The target is a DUF982 domain-containing protein from Alphaproteobacteria.

Target sequence: MSQYRVLFAKQILGVPFTVGTVEITRARDPERAMRAAALRFARQHGVEDWRERADLAELDGVAAQAS

Starting nanobody, numbered sequentially along the chain: EVQLVESGGGLVQPGGSLRLSCAASGRTFRINVMAWYRQAPGKGRELVAGIALGSYTDYADSVKGRFTISRDNAKNTLYLQMNSLRPEDTAVYYCVASSWWTEGPDAFAVLEYGYWGQGTLVTVSS

A model of the two together, with the target as the first chain:
């Protein structure tokens, strides 16, 4: 299990600008982390679909799970 | 960052098959979207097939039913199985990867921010 940090961005004139970050405390792999982060981002912003508040997402960092 | 190296190109007769491979190295944990592009002589690059988060796939209309994209995350390798090859499939095939991800019809637009391999030549001729 690893800890993942996921950045969410909007494109303005073709340039991504960060609009939020989500920490996923434990996930088995990056794909699960990305999907979980998208759901949490949507919940945090009160929307059903994360794309109502952002255009893109990417991993900012990965860390081994701390004790 | 990420390095991509394609292999598996070559000369094949019409109706034949080839399997292309793309080995990814470096910070591969960040790769969310991968695709194959191709460029025929005198033409622009076109998307052939893409795969997002290892499960969402799409294909150019010209290759649907003949080509299959897949990704082996354990080996950090992208594949393109090409069956029923035609002369018009002759091109240099490029592996492309992006750390960005989105959903919906624009899932592969993020590849404009991506990393590109050197290409592997596929020639389909009698």
């Amino acid at each position: 299990m690893s800890q993942y940090r996921v950045l969410f961005a909007k494109q303005i004139l073709g340039v991504p600008f960060t609009v939020g970050t989500v920490e996923i405390t434990r996930a088995r792999d990056p794909e699960r982390a990305m999907r979980a982060a998208a759901l949490r981002f949507a919940r945090q912003h009160g929307v059903e679909d994360w794309r109502e508040r952002a255009d893109l997402a990417e991993l900012d960092g990965v860390a081994a799970q701390a004790s | 960052e990420v390095q991509l190296v394609e292999s598996g190109g070559g000369l094949v007769q019409p109706g034949g098959s080839l399997r292309l491979s793309c080995a990814a190295s470096g910070r591969t944990f960040r790769i969310n979207v991968m695709a194959w592009y191709r460029q025929a002589p005198g033409k622009g690059r076109e998307l052939v097939a893409g795969i997002a988060l290892g499960s969402y796939t799409d294909y150019a209309d010209s290759v649907k039913g003949r080509f299959t994209i897949s990704r082996d995350n354990a080996k950090n390798t992208l594949y393109l199985q090409m069956n029923s090859l035609r002369p018009e499939d002759t091109a240099v095939y490029y592996c492309v990867a992006s750390s960005w991800w989105t959903e919906g019809p624009d899932a592969f637009a993020v590849l404009e921010y991506g990393y590109w391999g050197q290409g592997t030549l596929v020639t389909v001729s009698s």

All structures and changes in binding described here are computed predictions, and none has been measured.

Q: What happens on mutating the binder's glycine 104 to tyrosine, in CDR3?

A: The mutant is predicted to bind worse than the starting design, which remains the running best. Both residues only graze target Arg51. Binder Asp106 gains a salt bridge to that arginine and binder Tyr113 gains packing, but binder Asn32 and Leu53 lose packing on the target helix carrying Met34, which may outweigh those gains.

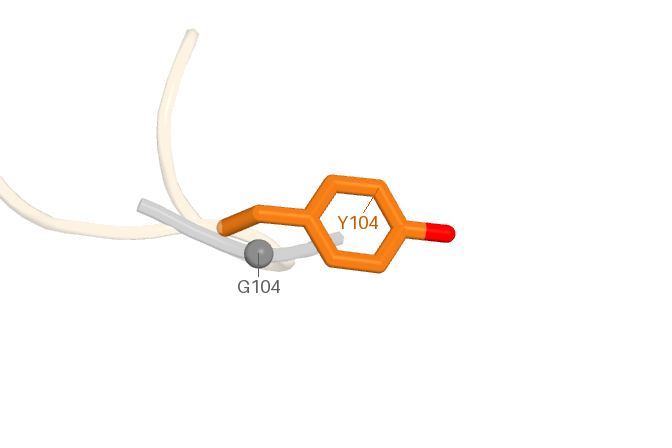
Glycine 104 to tyrosine, with the old binder laid onto the new pose: old is gray, new is orange, and target residues, otherwise blue, are too distant to appear. Throughout, dashed lines are the polar contacts of just the one model drawn; some don't hold up in repeat predictions, and the text doesn't count them.

Q: How does changing the binder's leucine 53 to glycine, in CDR2, affect binding?

A: Predicted binding is worse. Leucine rests against target Glu31, Met34 and Arg35, whereas glycine only brushes Glu31. The hydrogen bond from binder Ser55 to target Arg35 also disappears. This position probably needs a side chain to reach the target.

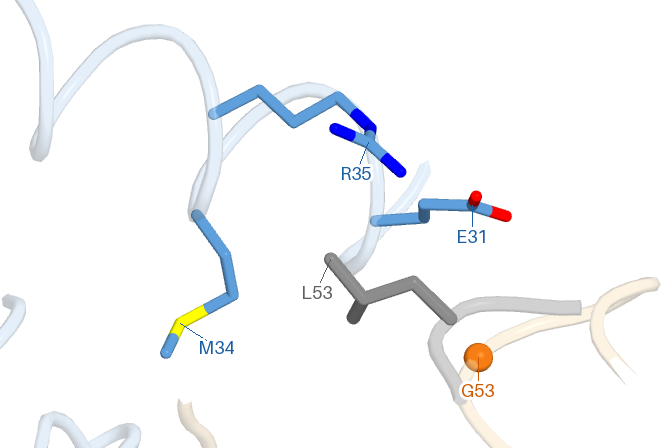
Leucine 53 to glycine, with target Glu31, Met34 and Arg35.

Q: What if the binder takes phenylalanine 29 to aspartate in CDR1 and tryptophan 101 to phenylalanine in CDR3?

A: It is predicted to bind far worse, and cannot be placed reliably on the target. In the running best, Phe29 touches target Val62, while Trp101 lies against target Met34, Ala38 and Trp50 and pairs its backbone with Ala57. Both mutations reduce nonpolar surface, so either could be responsible.

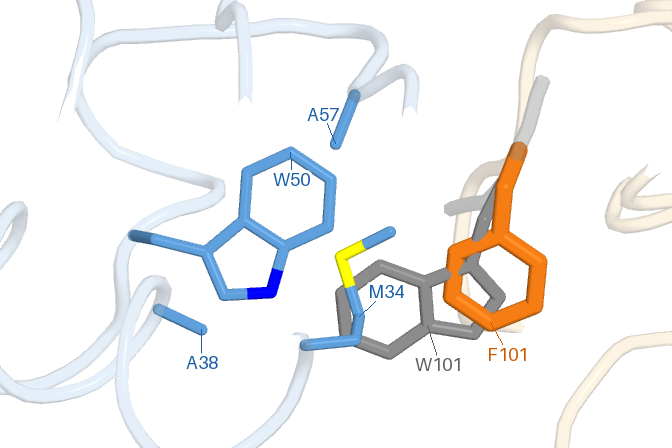
Tryptophan 101 to phenylalanine, with target Met34, Ala38, Trp50 and Ala57.

Q: How does the binder fare with tryptophan 100 to phenylalanine and tryptophan 101 to phenylalanine, both in CDR3?

A: Far worse binding is predicted, with no dependable pose. Trp100 normally covers target Ala9, Pro16, Leu56, Ala57 and Glu58 on the strands, while Trp101 faces the helices. Aromatic character alone seems insufficient, and at least one position probably needs the larger indole ring.

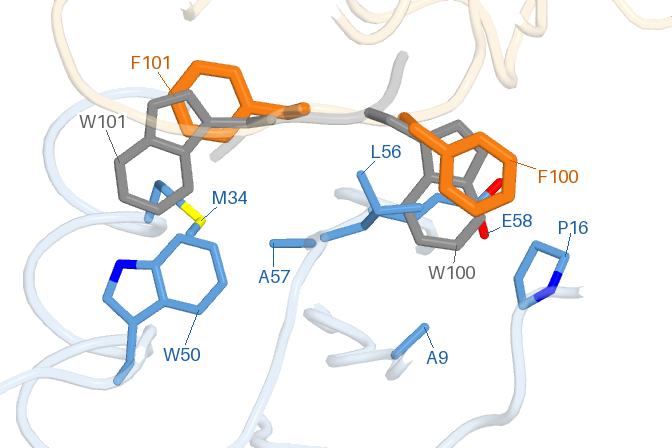
Tryptophans 100 and 101 to phenylalanine, with target residues including Pro16, Met34, Trp50 and Leu56.

Q: What follows from asparagine 32 to aspartate in the binder's CDR1?

A: This mutant is predicted to bind worse. Asn32 leans on target Met34, but the aspartate's contacts are uncertain because the complex is not confidently modelled. The two side chains are similar in shape, so the likely cost is a negative charge near the target's nonpolar Met34 and acidic Glu58.

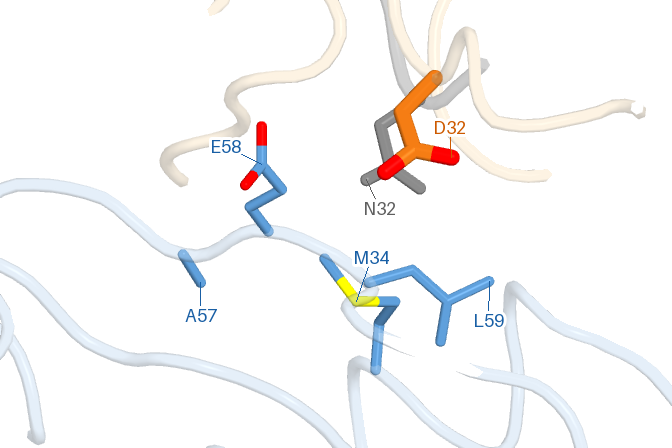
Asparagine 32 to aspartate, with target Met34, Ala57, Glu58 and Leu59.

Q: What do threonine 102 to leucine and valine 110 to serine do together in the binder's CDR3?

A: They make predicted binding far worse and leave the pose unresolved. Thr102 hydrogen-bonds to the backbone of target Asp55 and touches Leu56, while Val110 has no consistent target contact. Losing the threonine hydroxyl is a plausible cause, although serine might also disturb the loop itself.

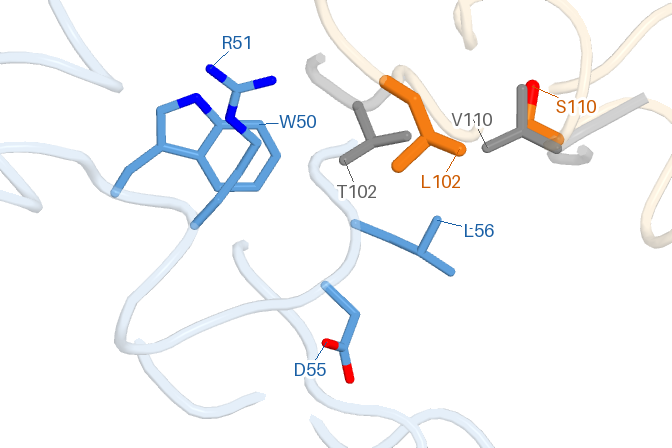
Threonine 102 to leucine and valine 110 to serine, with target Trp50, Arg51, Asp55 and Leu56.

Q: What about tryptophan 100 to valine with glutamate 103 to valine, in the same binder loop?

A: The pair is predicted to bind far worse, and no reliable placement emerges. Valine is probably too small to cover the target strands as Trp100 does. Its side chain also cannot replace Glu103's hydrogen bond to target Trp50. The two effects cannot be separated here.

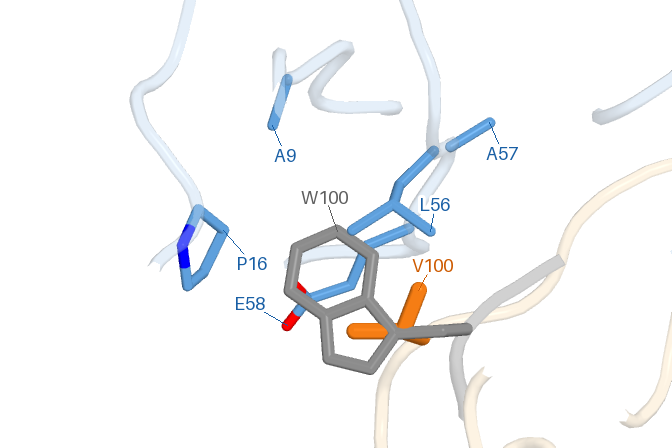
Tryptophan 100 to valine, with target Ala9, Pro16, Leu56, Ala57 and Glu58.

Q: How does the binder respond to asparagine 32 to threonine in CDR1?

A: Predicted binding is about the same, and the mutation is not kept. Threonine hardly reaches target Met34, and binder Leu53 and Ser55 lose contact with target Arg35. In exchange, binder Phe29 and Ser99 gain packing on target Gly61 and Glu58, respectively. Close contact between position 32 and the methionine appears dispensable.

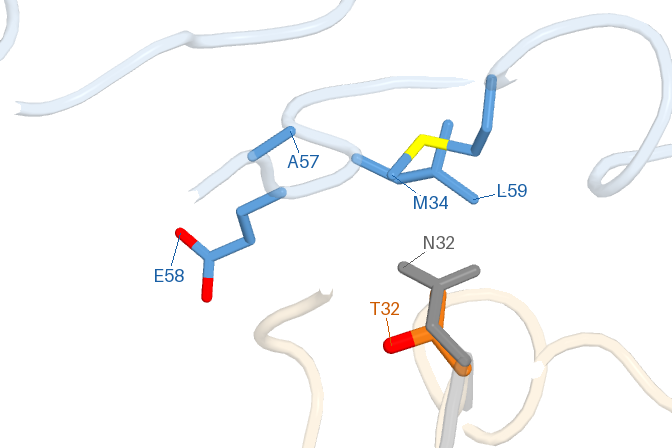
Asparagine 32 to threonine, with target Met34, Ala57, Glu58 and Leu59.

Q: What results from leucine 53 to isoleucine in the binder's CDR2, plus serine 99 to tyrosine in CDR3?

A: The mutant is predicted to bind far worse, without a trustworthy pose. Ser99 normally hydrogen-bonds to target Glu58, and a bulky ring may not fit there. Isoleucine's different branching could also upset packing against target Glu31, Met34 and Arg35, so neither mutation takes sole blame.

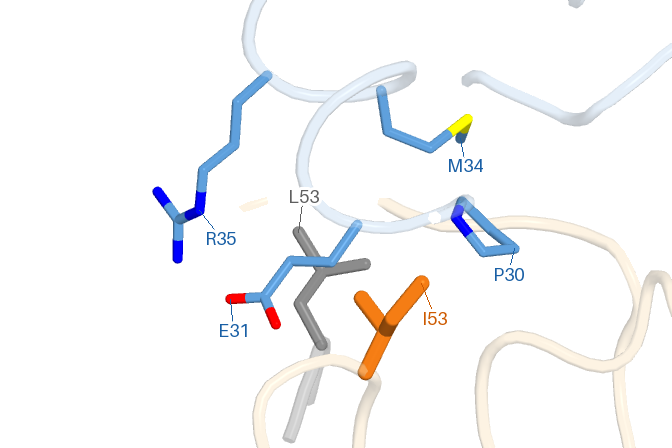
Leucine 53 to isoleucine, with target Pro30, Glu31, Met34 and Arg35.

Q: What if the binder's CDR3 carries tryptophan 100 to asparagine and tyrosine 113 to asparagine?

A: Binding is predicted to be far worse, and the binder's position becomes uncertain. Trp100 supplies broad packing on the strands, and Tyr113 hydrogen-bonds to target Gln11 and the Gly14 backbone. Short amides probably reproduce neither role, though the two losses need not matter equally.

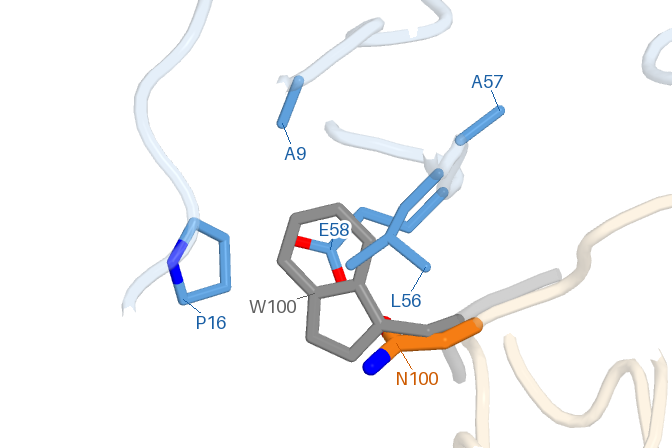
Tryptophan 100 to asparagine, with the mutant laid onto the earlier pose beside target Ala9, Pro16, Leu56, Ala57 and Glu58.

Q: What is the effect of glutamate 103 to glutamine in the binder's CDR3?

A: The prediction is worse binding, with no settled pose. Glu103 hydrogen-bonds to target Trp50 and meets Arg51 through packing and a backbone hydrogen bond, but sits near the target's like-charged Asp49. Glutamine would remove that repulsion, so the result suggests the charge is useful overall, perhaps because target arginines are nearby.

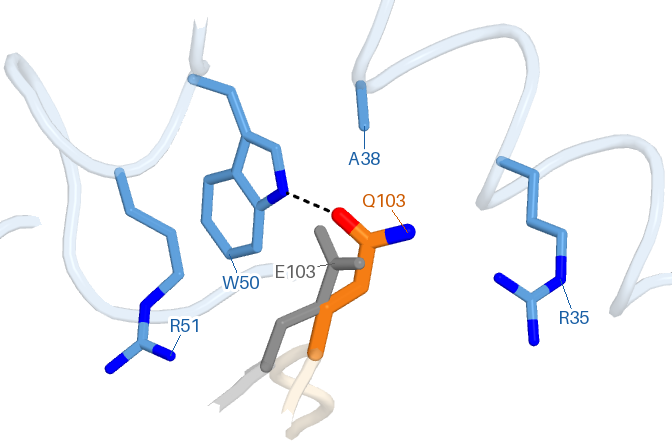
Glutamate 103 to glutamine, with target Arg35, Ala38, Trp50 and Arg51.

Q: What happens with leucine 53 to tryptophan in the binder's CDR2?

A: This mutant is predicted to bind better and becomes the running best. Position 53 trades target Glu31, Met34 and Arg35 for Asp29 and Pro30. Binder Trp101, Thr102 and Tyr113 gain packing on target Arg35, Trp50 and Gln11, respectively, although binder Asn32, Ser55 and Glu103 give up contacts. Aromatic rings often sit well against proline, and this pairing may help CDR3 settle against the target.

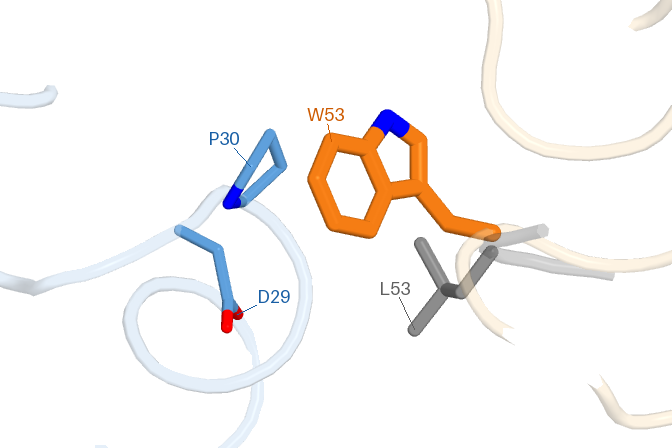
Leucine 53 to tryptophan, with the old binder laid onto the new pose beside target Asp29 and Pro30.

Q: With Trp53 in place, how does the binder fare with arginine 30 to glutamate in CDR1?

A: It is predicted to bind far worse. Arginine forms a salt bridge with target Glu58, whereas glutamate only skims Leu59. Binder Trp53, Trp100 and Thr102 also lose some packing. Repulsion from the target's acidic Glu58 and Asp60 is a likely explanation.

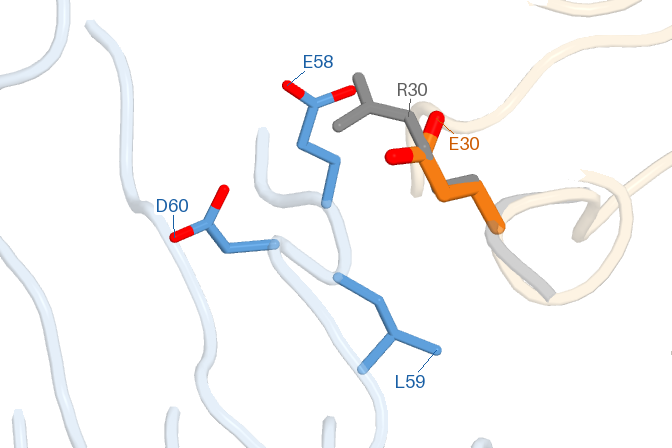
Arginine 30 to glutamate, with target Glu58, Leu59 and Asp60.

Q: What about arginine 30 to glutamine in the binder's CDR1, together with serine 99 to asparagine in CDR3?

A: Better binding is predicted, and both mutations join Trp53 in the running best. Gln30 replaces the salt bridge with a hydrogen bond to the backbone of target Leu59, while Asn99 keeps serine's contacts with target Glu58. Binder Arg27 gains a hydrogen bond to the target's Asp60 backbone, and binder Phe29 gains packing on Leu59 and Asp60, though binder Trp53 leaves target Asp29.

Neither mutation is isolated, but CDR1 seems to fit the strand more closely. The salt bridge appears dispensable, suggesting that glutamate's problem at position 30 is its negative charge.

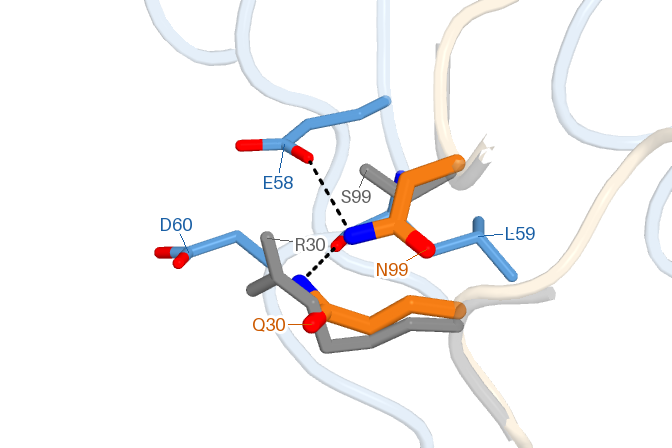
Arginine 30 to glutamine and serine 99 to asparagine, with target Glu58, Leu59 and Asp60.

Q: What follows from asparagine 99 to serine and tyrosine 113 to leucine in the binder's CDR3?

A: The mutant is predicted to bind better and takes over as the running best. The restored Ser99 keeps the hydrogen bond and packing with target Glu58. Leu113 gives up tyrosine's contacts with target Gln11 and Leu56 and rests on Pro16 instead. That nonpolar pairing may help, but the return to serine could also contribute.

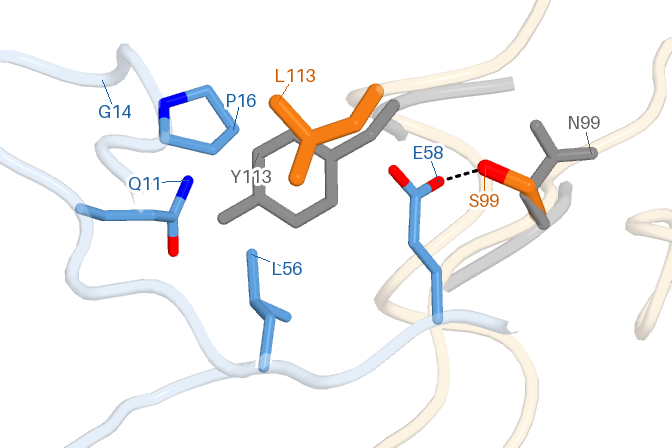
Asparagine 99 to serine and tyrosine 113 to leucine, with target Gln11, Gly14, Pro16, Leu56 and Glu58.

Q: How does the binder respond to tryptophan 100 to valine and threonine 102 to phenylalanine in CDR3?

A: Predicted binding is far worse, with no credible pose, so neither mutation is kept. Trp100 spans the target strands, including Leu7, Pro16 and Leu56, while Thr102 touches target Trp50 and hydrogen-bonds to the Asp55 backbone. Lost packing, a missing hydroxyl or crowding by the new ring could each contribute.

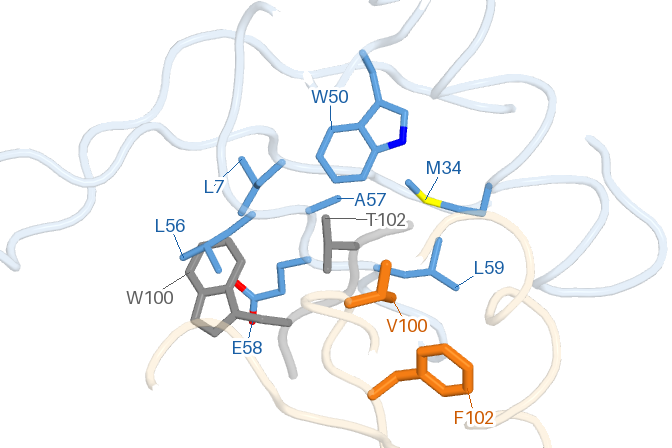
Tryptophan 100 to valine and threonine 102 to phenylalanine, with target residues including Leu7, Trp50, Leu56 and Glu58.

The best design overall is predicted to bind far better than the start, with a confidently modelled interface. It carries arginine 30 to glutamine, leucine 53 to tryptophan and tyrosine 113 to leucine.

Final sequence: EVQLVESGGGLVQPGGSLRLSCAASGRTFQINVMAWYRQAPGKGRELVAGIAWGSYTDYADSVKGRFTISRDNAKNTLYLQMNSLRPEDTAVYYCVASSWWTEGPDAFAVLELGYWGQGTLVTVSS

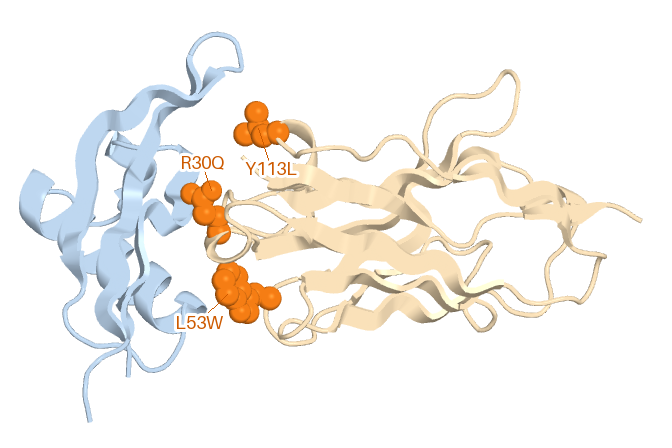
The whole final complex, with the target pale blue, the binder pale orange and side chains that differ from the start as orange spheres.

For this target, the predictions favor a CDR3 built around two tryptophans, with Trp100 on the target's strands and Trp101 against its helices. Polar binder residues flank them: Ser99 bonds to target Glu58, Thr102 to the target's Asp55 backbone, and Glu103 to target Trp50, adding a salt bridge to Arg35 in the final design. Around this core, they favor a large aromatic at binder position 53 against target Pro30. A neutral hydrogen-bonding side chain at binder position 30 and leucine at 113 also appear suitable, though each is tested only alongside another mutation.

The predictions disfavor negative charge at binder positions 30 and 32, glycine at 53, neutralizing Glu103 and tyrosine at 104. Shrinking the CDR3 tryptophans or putting bulky groups at 99 or 102 also looks risky, although that evidence comes entirely from double mutants.